The binder covers a mostly helical face of its target, a STAS/SEC14 domain-containing protein from Xanthomonadaceae. Exposed hydrophobic side chains lie among charged ones there, bordered by loops, short stretches of strand and an acidic tail.

The target sequence: MEQKDYSIAFARLNGGLSATVRGERTLGNTVAYWERILEQIREQRPRWVYLCDLLSGDELAISEWRALVETMKGRGLEGLRIAHVKPNGMDHLEYCEIFAREAGIDARAFSDAGVADRWLRYGVDEESA

The starting binder, a nanobody: QVQLQESGGGSVQAGGSLKLSCAASGRTSGISTIGWFRQAPGQDREFVATIDRGGSTNYADSVKGRFTISRDNAKNTGYLQMNSLKPEDTAVYYCAAWRRSGGPGRYYYDYWGQGTQVTVSS

Here is the predicted structure of the unmutated complex.
Amino acid sequence: MEQKDYSIAFARLNGGLSATVRGERTLGNTVAYWERILEQIREQRPRWVYLCDLLSGDELAISEWRALVETMKGRGLEGLRIAHVKPNGMDHLEYCEIFAREAGIDARAFSDAGVADRWLRYGVDEESA
Amino acid sequence: QVQLQESGGGSVQAGGSLKLSCAASGRTSGISTIGWFRQAPGQDREFVATIDRGGSTNYADSVKGRFTISRDNAKNTGYLQMNSLKPEDTAVYYCAAWRRSGGPGRYYYDYWGQGTQVTVSS
Repeated sequence: MEQKDYSIAFARLNGGLSATVRGERTLGNTVAYWERILEQIREQRPRWVYLCDLLSGDELAISEWRALVETMKGRGLEGLRIAHVKPNGMDHLEYCEIFAREAGIDARAFSDAGVADRWLRYGVDEESA
Repeated sequence: QVQLQESGGGSVQAGGSLKLSCAASGRTSGISTIGWFRQAPGQDREFVATIDRGGSTNYADSVKGRFTISRDNAKNTGYLQMNSLKPEDTAVYYCAAWRRSGGPGRYYYDYWGQGTQVTVSS
């Protein structure tokens, strides 16, 4: 009964927090790894968060995204740039951003790590022509 | 680029109705989700409703049963029918659209209108 459905690894990046998460994508696992990220944010006070999401399985349902963000309100994410890098992201990813914005959280989903890094460091976020 | 233009705002008495429109122009191919947000003076911007390209809707609890979001994909226009209006619905209402990116980078880019005032008096 000691088997984990996910793993998360942290690294420091010049004033920012980097996290890589692997395992099965479920609402329960997602709440759990965000609690771990919130602990790191409290301890390190990073200027930004880079989350490399390598979870398997379908994206959370829209109602699950809403429930997740509700658990995060007022917990130290406000004012941080949060890049959620999902190399294999699919439908409904705009809802993670929509509900985060409702909660005052600047979280954005990226397919490309380099673009995410530039946004986190410099705030550059223009759609290419 | 996507430009969004809201219309239909105004003043009504409590219990009244208004219909907002949001016309999108520019690079409108790839718009997946259209939404409405609102901001009252001294408050943060609040989610109201969204509708995706397939017609699936989501509403804030405070407006469920009173507001209906719809869209006309051929006209690239979203609508918000607001019924049974209350003074607490008074706000500037903003249209937003999420456009799926055509290349590497963000999965979606969001675009916002300038806002239209809705005032509900008791």

Residues are numbered sequentially along each chain, not by an antibody scheme. All structures here are predicted, and every binding outcome is computed from them rather than measured. Each step alters the reference, the best design up to that point.

We begin with Y107W in the binder's CDR3, where the tyrosine lies against target K86, G89, L93 and A109 through S111. In silico, Y107W should raise affinity, and it becomes the reference. The tryptophan keeps a backbone pairing with target A109, hydrogen-bonds to the backbones of K86 and F110, and extends to P87 and N88. Its larger ring probably fills this recess more completely.

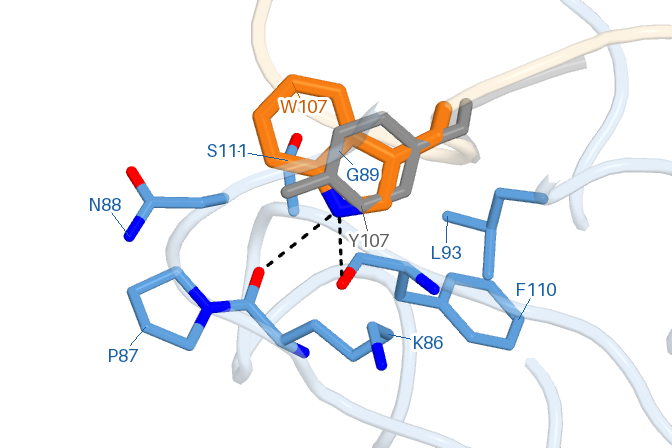
Y107W beside target K86 through G89, L93, F110 and S111, with the old side chain gray, the new one orange and target residues blue. Each close-up shows one of several predicted models, with close polar atoms joined by dashes; the text goes by what most predictions agree on, which may be fewer bonds.

Y109Q replaces a CDR3 tyrosine resting on E126 and E127 of the target's tail. The variant is expected to bind about as well as the reference and is not kept. Glutamine still touches E127, which suggests that a ring is not essential here.

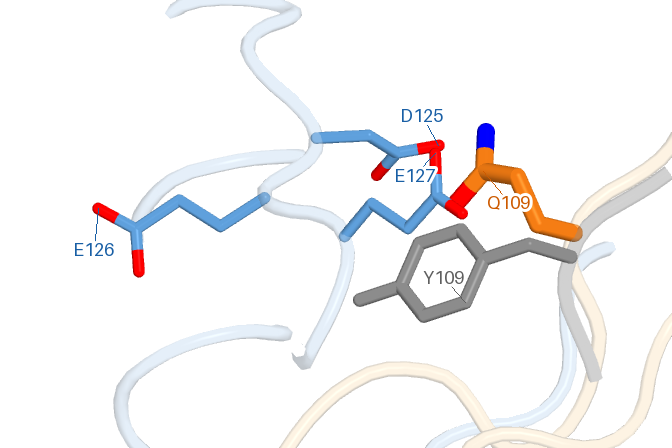
Y109Q near target D125, E126 and E127.

Next comes D52E/G102S/G103S. In CDR2, D52 grazes target H92; in CDR3, G102 has no lasting partner and G103 only brushes target S111. Given these replacements, the binder is predicted to bind better, and all three are carried forward. E52 hydrogen-bonds to target H92, while the serines add no contacts. Glutamate's longer reach may help, or the serines may stiffen the loop, but their contributions cannot be separated.

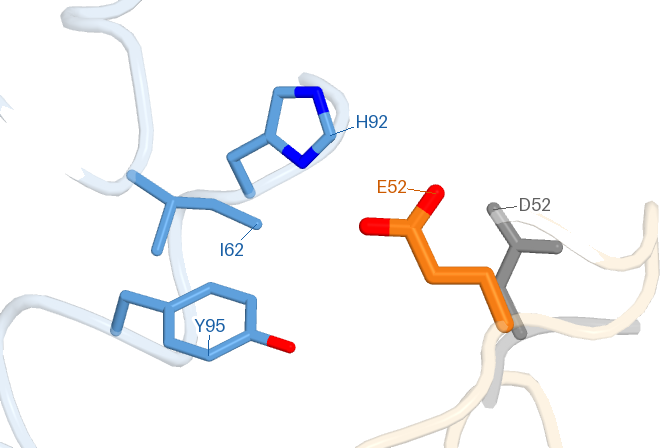
D52E with target I62, H92 and Y95.

T50L/N58Y/D110K alters three contacts. Binder T50 lies against target Y95 and hydrogen-bonds to it, N58 touches target I62, and D110 forms a salt bridge with target R101, close to E97. This variant is predicted to bind far less tightly and is dropped. The model cannot place it reliably, so there are no new contacts to read. Leucine cannot make threonine's hydrogen bond, and lysine would face a like charge in R101, but neither can be singled out.

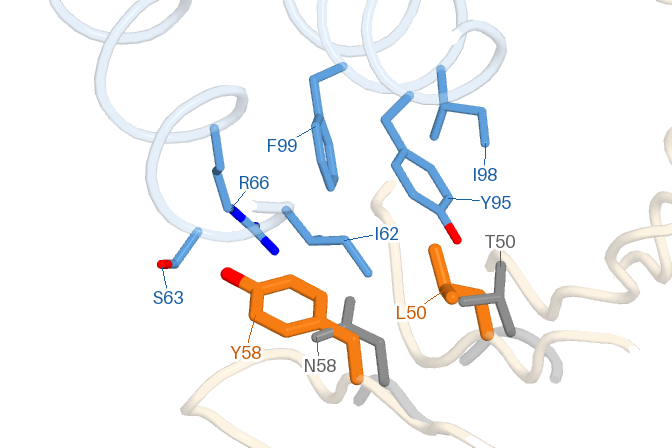
N58Y and T50L among target I62, S63, R66, Y95, I98 and F99.

W107Y puts tyrosine back in the recess between the target's K86 loop and F110. It is predicted to disfavor complex formation, so tryptophan stays. The smaller ring loses target P87, N88 and the hydrogen bond to F110, and binder R100 loses its bond to the backbone of target G89. This supports the idea that filling the recess matters.

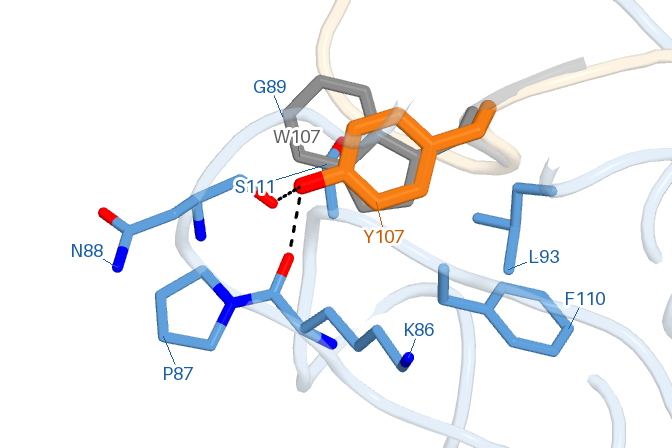
W107Y beside target K86 through G89, L93, F110 and S111.

Y109F removes the hydroxyl from the binder tyrosine lying on target E127. In silico, it should lower affinity, and it is set aside. Phenylalanine touches target E126 and E127, while binder R100 again loses its bond to G89. The contacts offer no clear explanation, though the tolerance for glutamine suggests that a polar tip suits this acidic neighborhood.

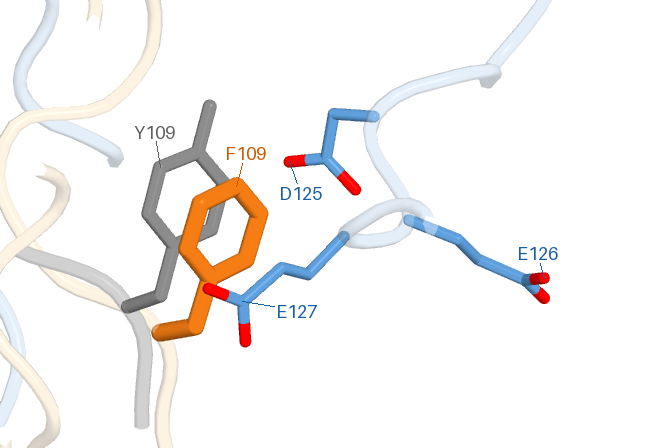
Y109F near target D125, E126 and E127.

R100H/S101R/G105V falls within CDR3. R100 pairs with target D91 and bonds to the G89 backbone, S101 grazes target E127, and G105 hydrogen-bonds through its backbone to target S111. The variant is expected to bind far less tightly than the reference, which stands. No dependable binding arrangement emerges. Histidine is shorter than arginine and mostly uncharged, and valine could crowd the close approach to S111, so either may contribute.

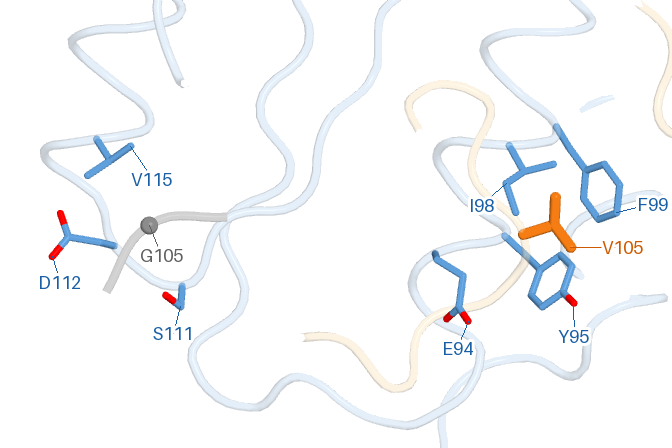
G105V, with the variant overlaid on the earlier design's pose, showing target residues including S111, D112 and V115.

In S101D/W107R/Y108R, the binder exchanges the serine near target E127, the tryptophan in the recess and a tyrosine lying on target E94. With these replacements it is predicted to bind far worse, and none is kept. D101 only skims the tail. Binder R107 leaves the recess for salt bridges with target E97 and D125, near the like charges of target R101 and R108, and binder R106 loses its bridge to E97. The binder's new R108 bonds to the target backbone from M90 to H92. The added polar contacts apparently cannot make up for lost aromatic packing.

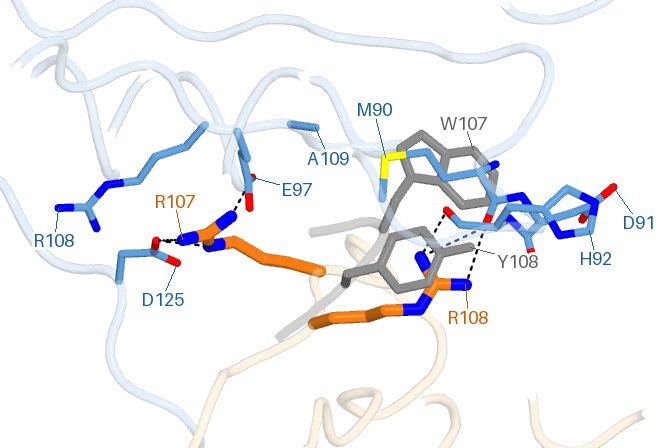
W107R and Y108R with target M90, D91, H92, E97, R108, A109 and D125.

T50D changes only the CDR2 threonine that touches and hydrogen-bonds to target Y95. This variant is predicted to bind far less tightly and is discarded. The model finds no trustworthy placement for it. A plausible reason is the cost of burying a charge beside target Y95 and I98, where threonine offers both a hydroxyl and a methyl group.

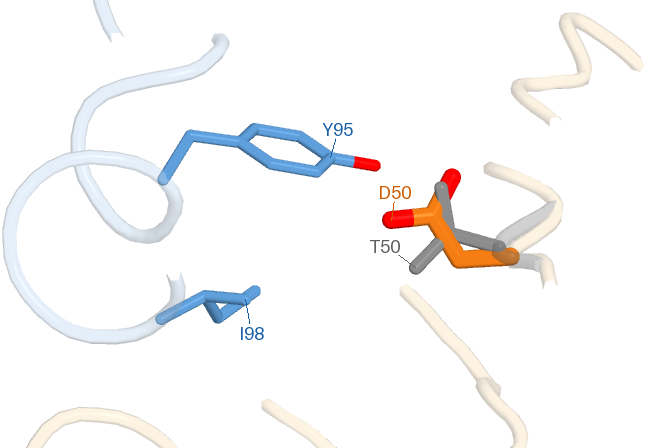
T50D, with the variant overlaid on the earlier design's pose, near target Y95 and I98.

S103H/W107Y/Y109R involves the binder serine that brushes target S111, the recess tryptophan and the tyrosine on target E127. The combination is expected to strongly disfavor complex formation, and the reference is unchanged. H103 reaches target V115 and E126, and R109 bridges to target D125, but Y107 covers less of the recess and binder G105 loses a hydrogen bond to S111. W107Y was already unfavorable alone, so it probably explains part of the drop.

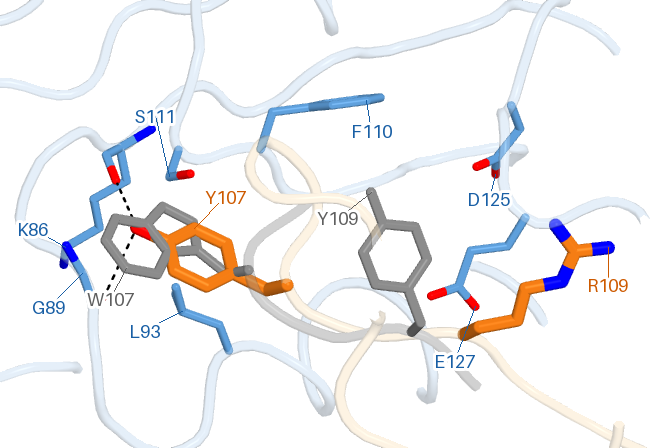
W107Y and Y109R with target K86, G89, L93, F110, S111, D125 and E127.

N58Y is now tried by itself, replacing the CDR2 asparagine that touches target I62. In silico, it should raise affinity, and it joins the reference. The tyrosine spreads across target I62, S63, R66 and F99, and framework residue F47 gains contact with target I98. A broad ring seems to suit this partly hydrophobic patch. The trouble with T50L/N58Y/D110K therefore probably came from one or both of the other replacements.

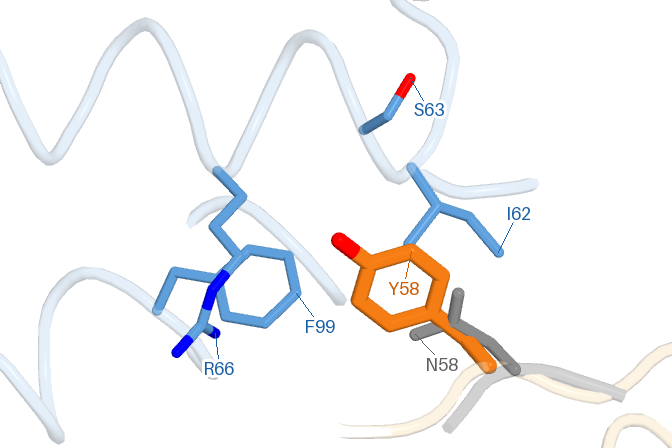
N58Y against target I62, S63, R66 and F99.

E52F replaces the binder glutamate that hydrogen-bonds to target H92 while sitting near the like charge of target E94. The variant is expected to bind far less tightly than the reference, so glutamate stays. Phenylalanine settles against target I62 and Y95, the H92 bond disappears, binder T50 loses Y95, and binder F37 loses target I98. The ring appears to gain its contacts at its neighbors' expense.

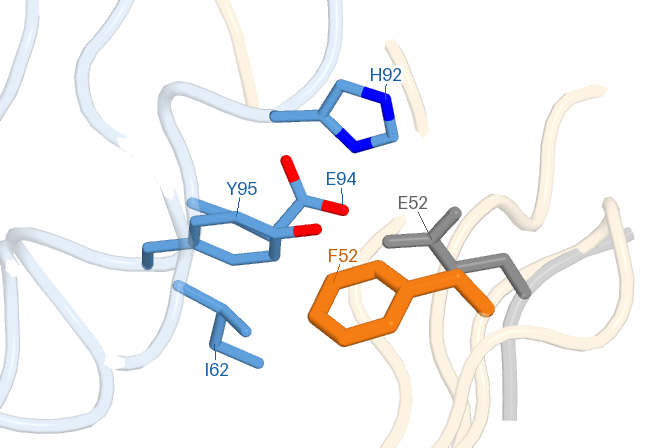
E52F among target I62, H92, E94 and Y95.

S32R lengthens a CDR1 residue that scarcely reaches target E94. Given S32R, the binder is expected to bind no differently, and the serine is retained. Arginine forms a salt bridge with target D91, while binder Y108 loses its hydrogen bond to E94. The two may cancel, and an exposed salt bridge often adds little because water competes for both charges.

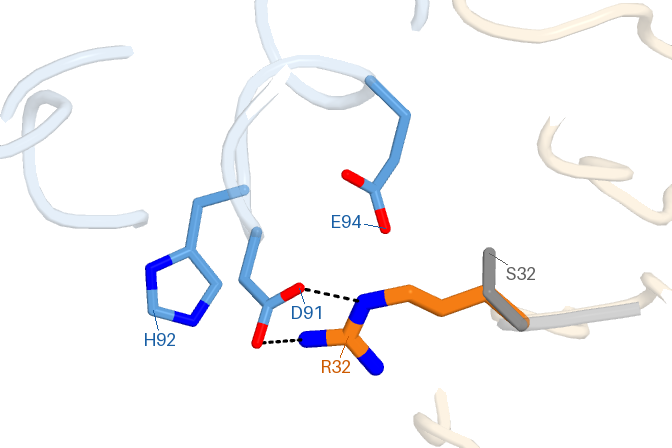
S32R near target D91, H92 and E94.

P104A replaces the CDR3 proline resting on target D112. This variant is predicted to bind about as tightly as the reference, which keeps its proline. Alanine makes the same contact, so the proline ring seems dispensable.

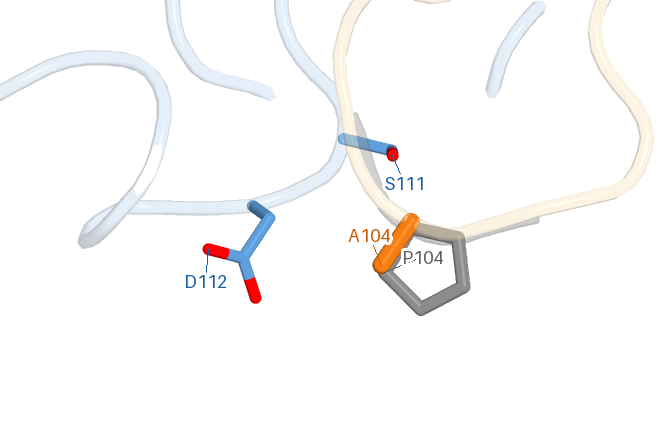
P104A beside target S111 and D112.

Y58D replaces the binder tyrosine spanning target I62, S63, R66 and F99. It is predicted to disfavor complex formation and is not adopted. Aspartate still touches I62 and gains a salt bridge with R66, but gives up S63 and F99. As with asparagine, a short side chain probably leaves too much of the patch uncovered.

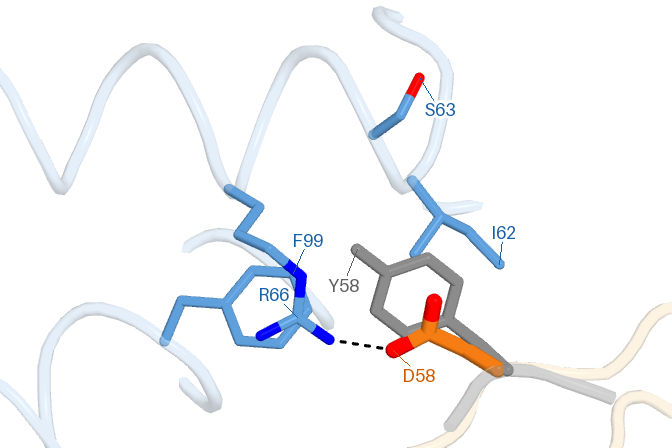
Y58D with target I62, S63, R66 and F99.

The best design overall carries D52E/N58Y/G102S/G103S/Y107W. Its interface is modelled with confidence, and it is predicted to bind far better than the starting nanobody.

Its sequence: QVQLQESGGGSVQAGGSLKLSCAASGRTSGISTIGWFRQAPGQDREFVATIERGGSTYYADSVKGRFTISRDNAKNTGYLQMNSLKPEDTAVYYCAAWRRSSSPGRWYYDYWGQGTQVTVSS

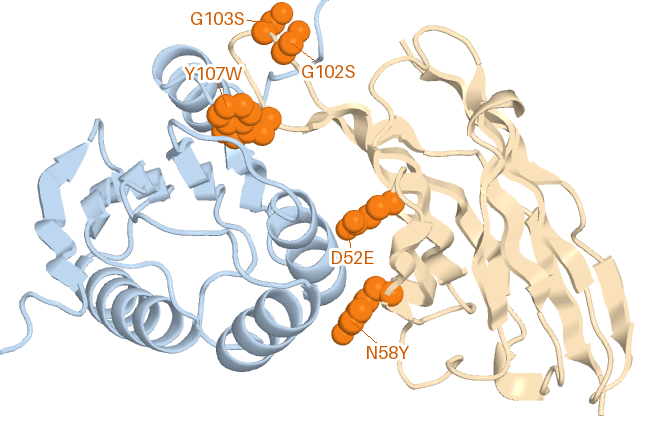
The whole final complex, with the target pale blue, the binder pale orange and side chains that differ from the start as orange spheres.

Against this target, the predictions favor large aromatics at two binder positions: tryptophan at 107, in the recess lined by target K86 through G89, L93 and F110, and tyrosine at 58, across target I62, R66 and F99. In CDR2 they also favor threonine at 50 against target Y95, and a polar residue at 52, such as glutamate reaching target H92. Binder 109 accepts tyrosine or glutamine, while 32 and 104 tolerated the replacements tried.

Around these, the modelled interface rests on binder F37, F47 and W98 covering target I98, Y108 lying on target L93 and E94, and G105 pairing with the backbone of target S111. Charges are matched too: binder R100 with target D91, R106 with E97 and D125, R27 and R99 with E127, and D110 with R101. None of these binder residues was changed alone, so their individual worth is uncertain. The predictions argue against aspartate at binder 50, phenylalanine at 52 or 109, a smaller ring at 107, and trading broad aromatic contact for a salt bridge.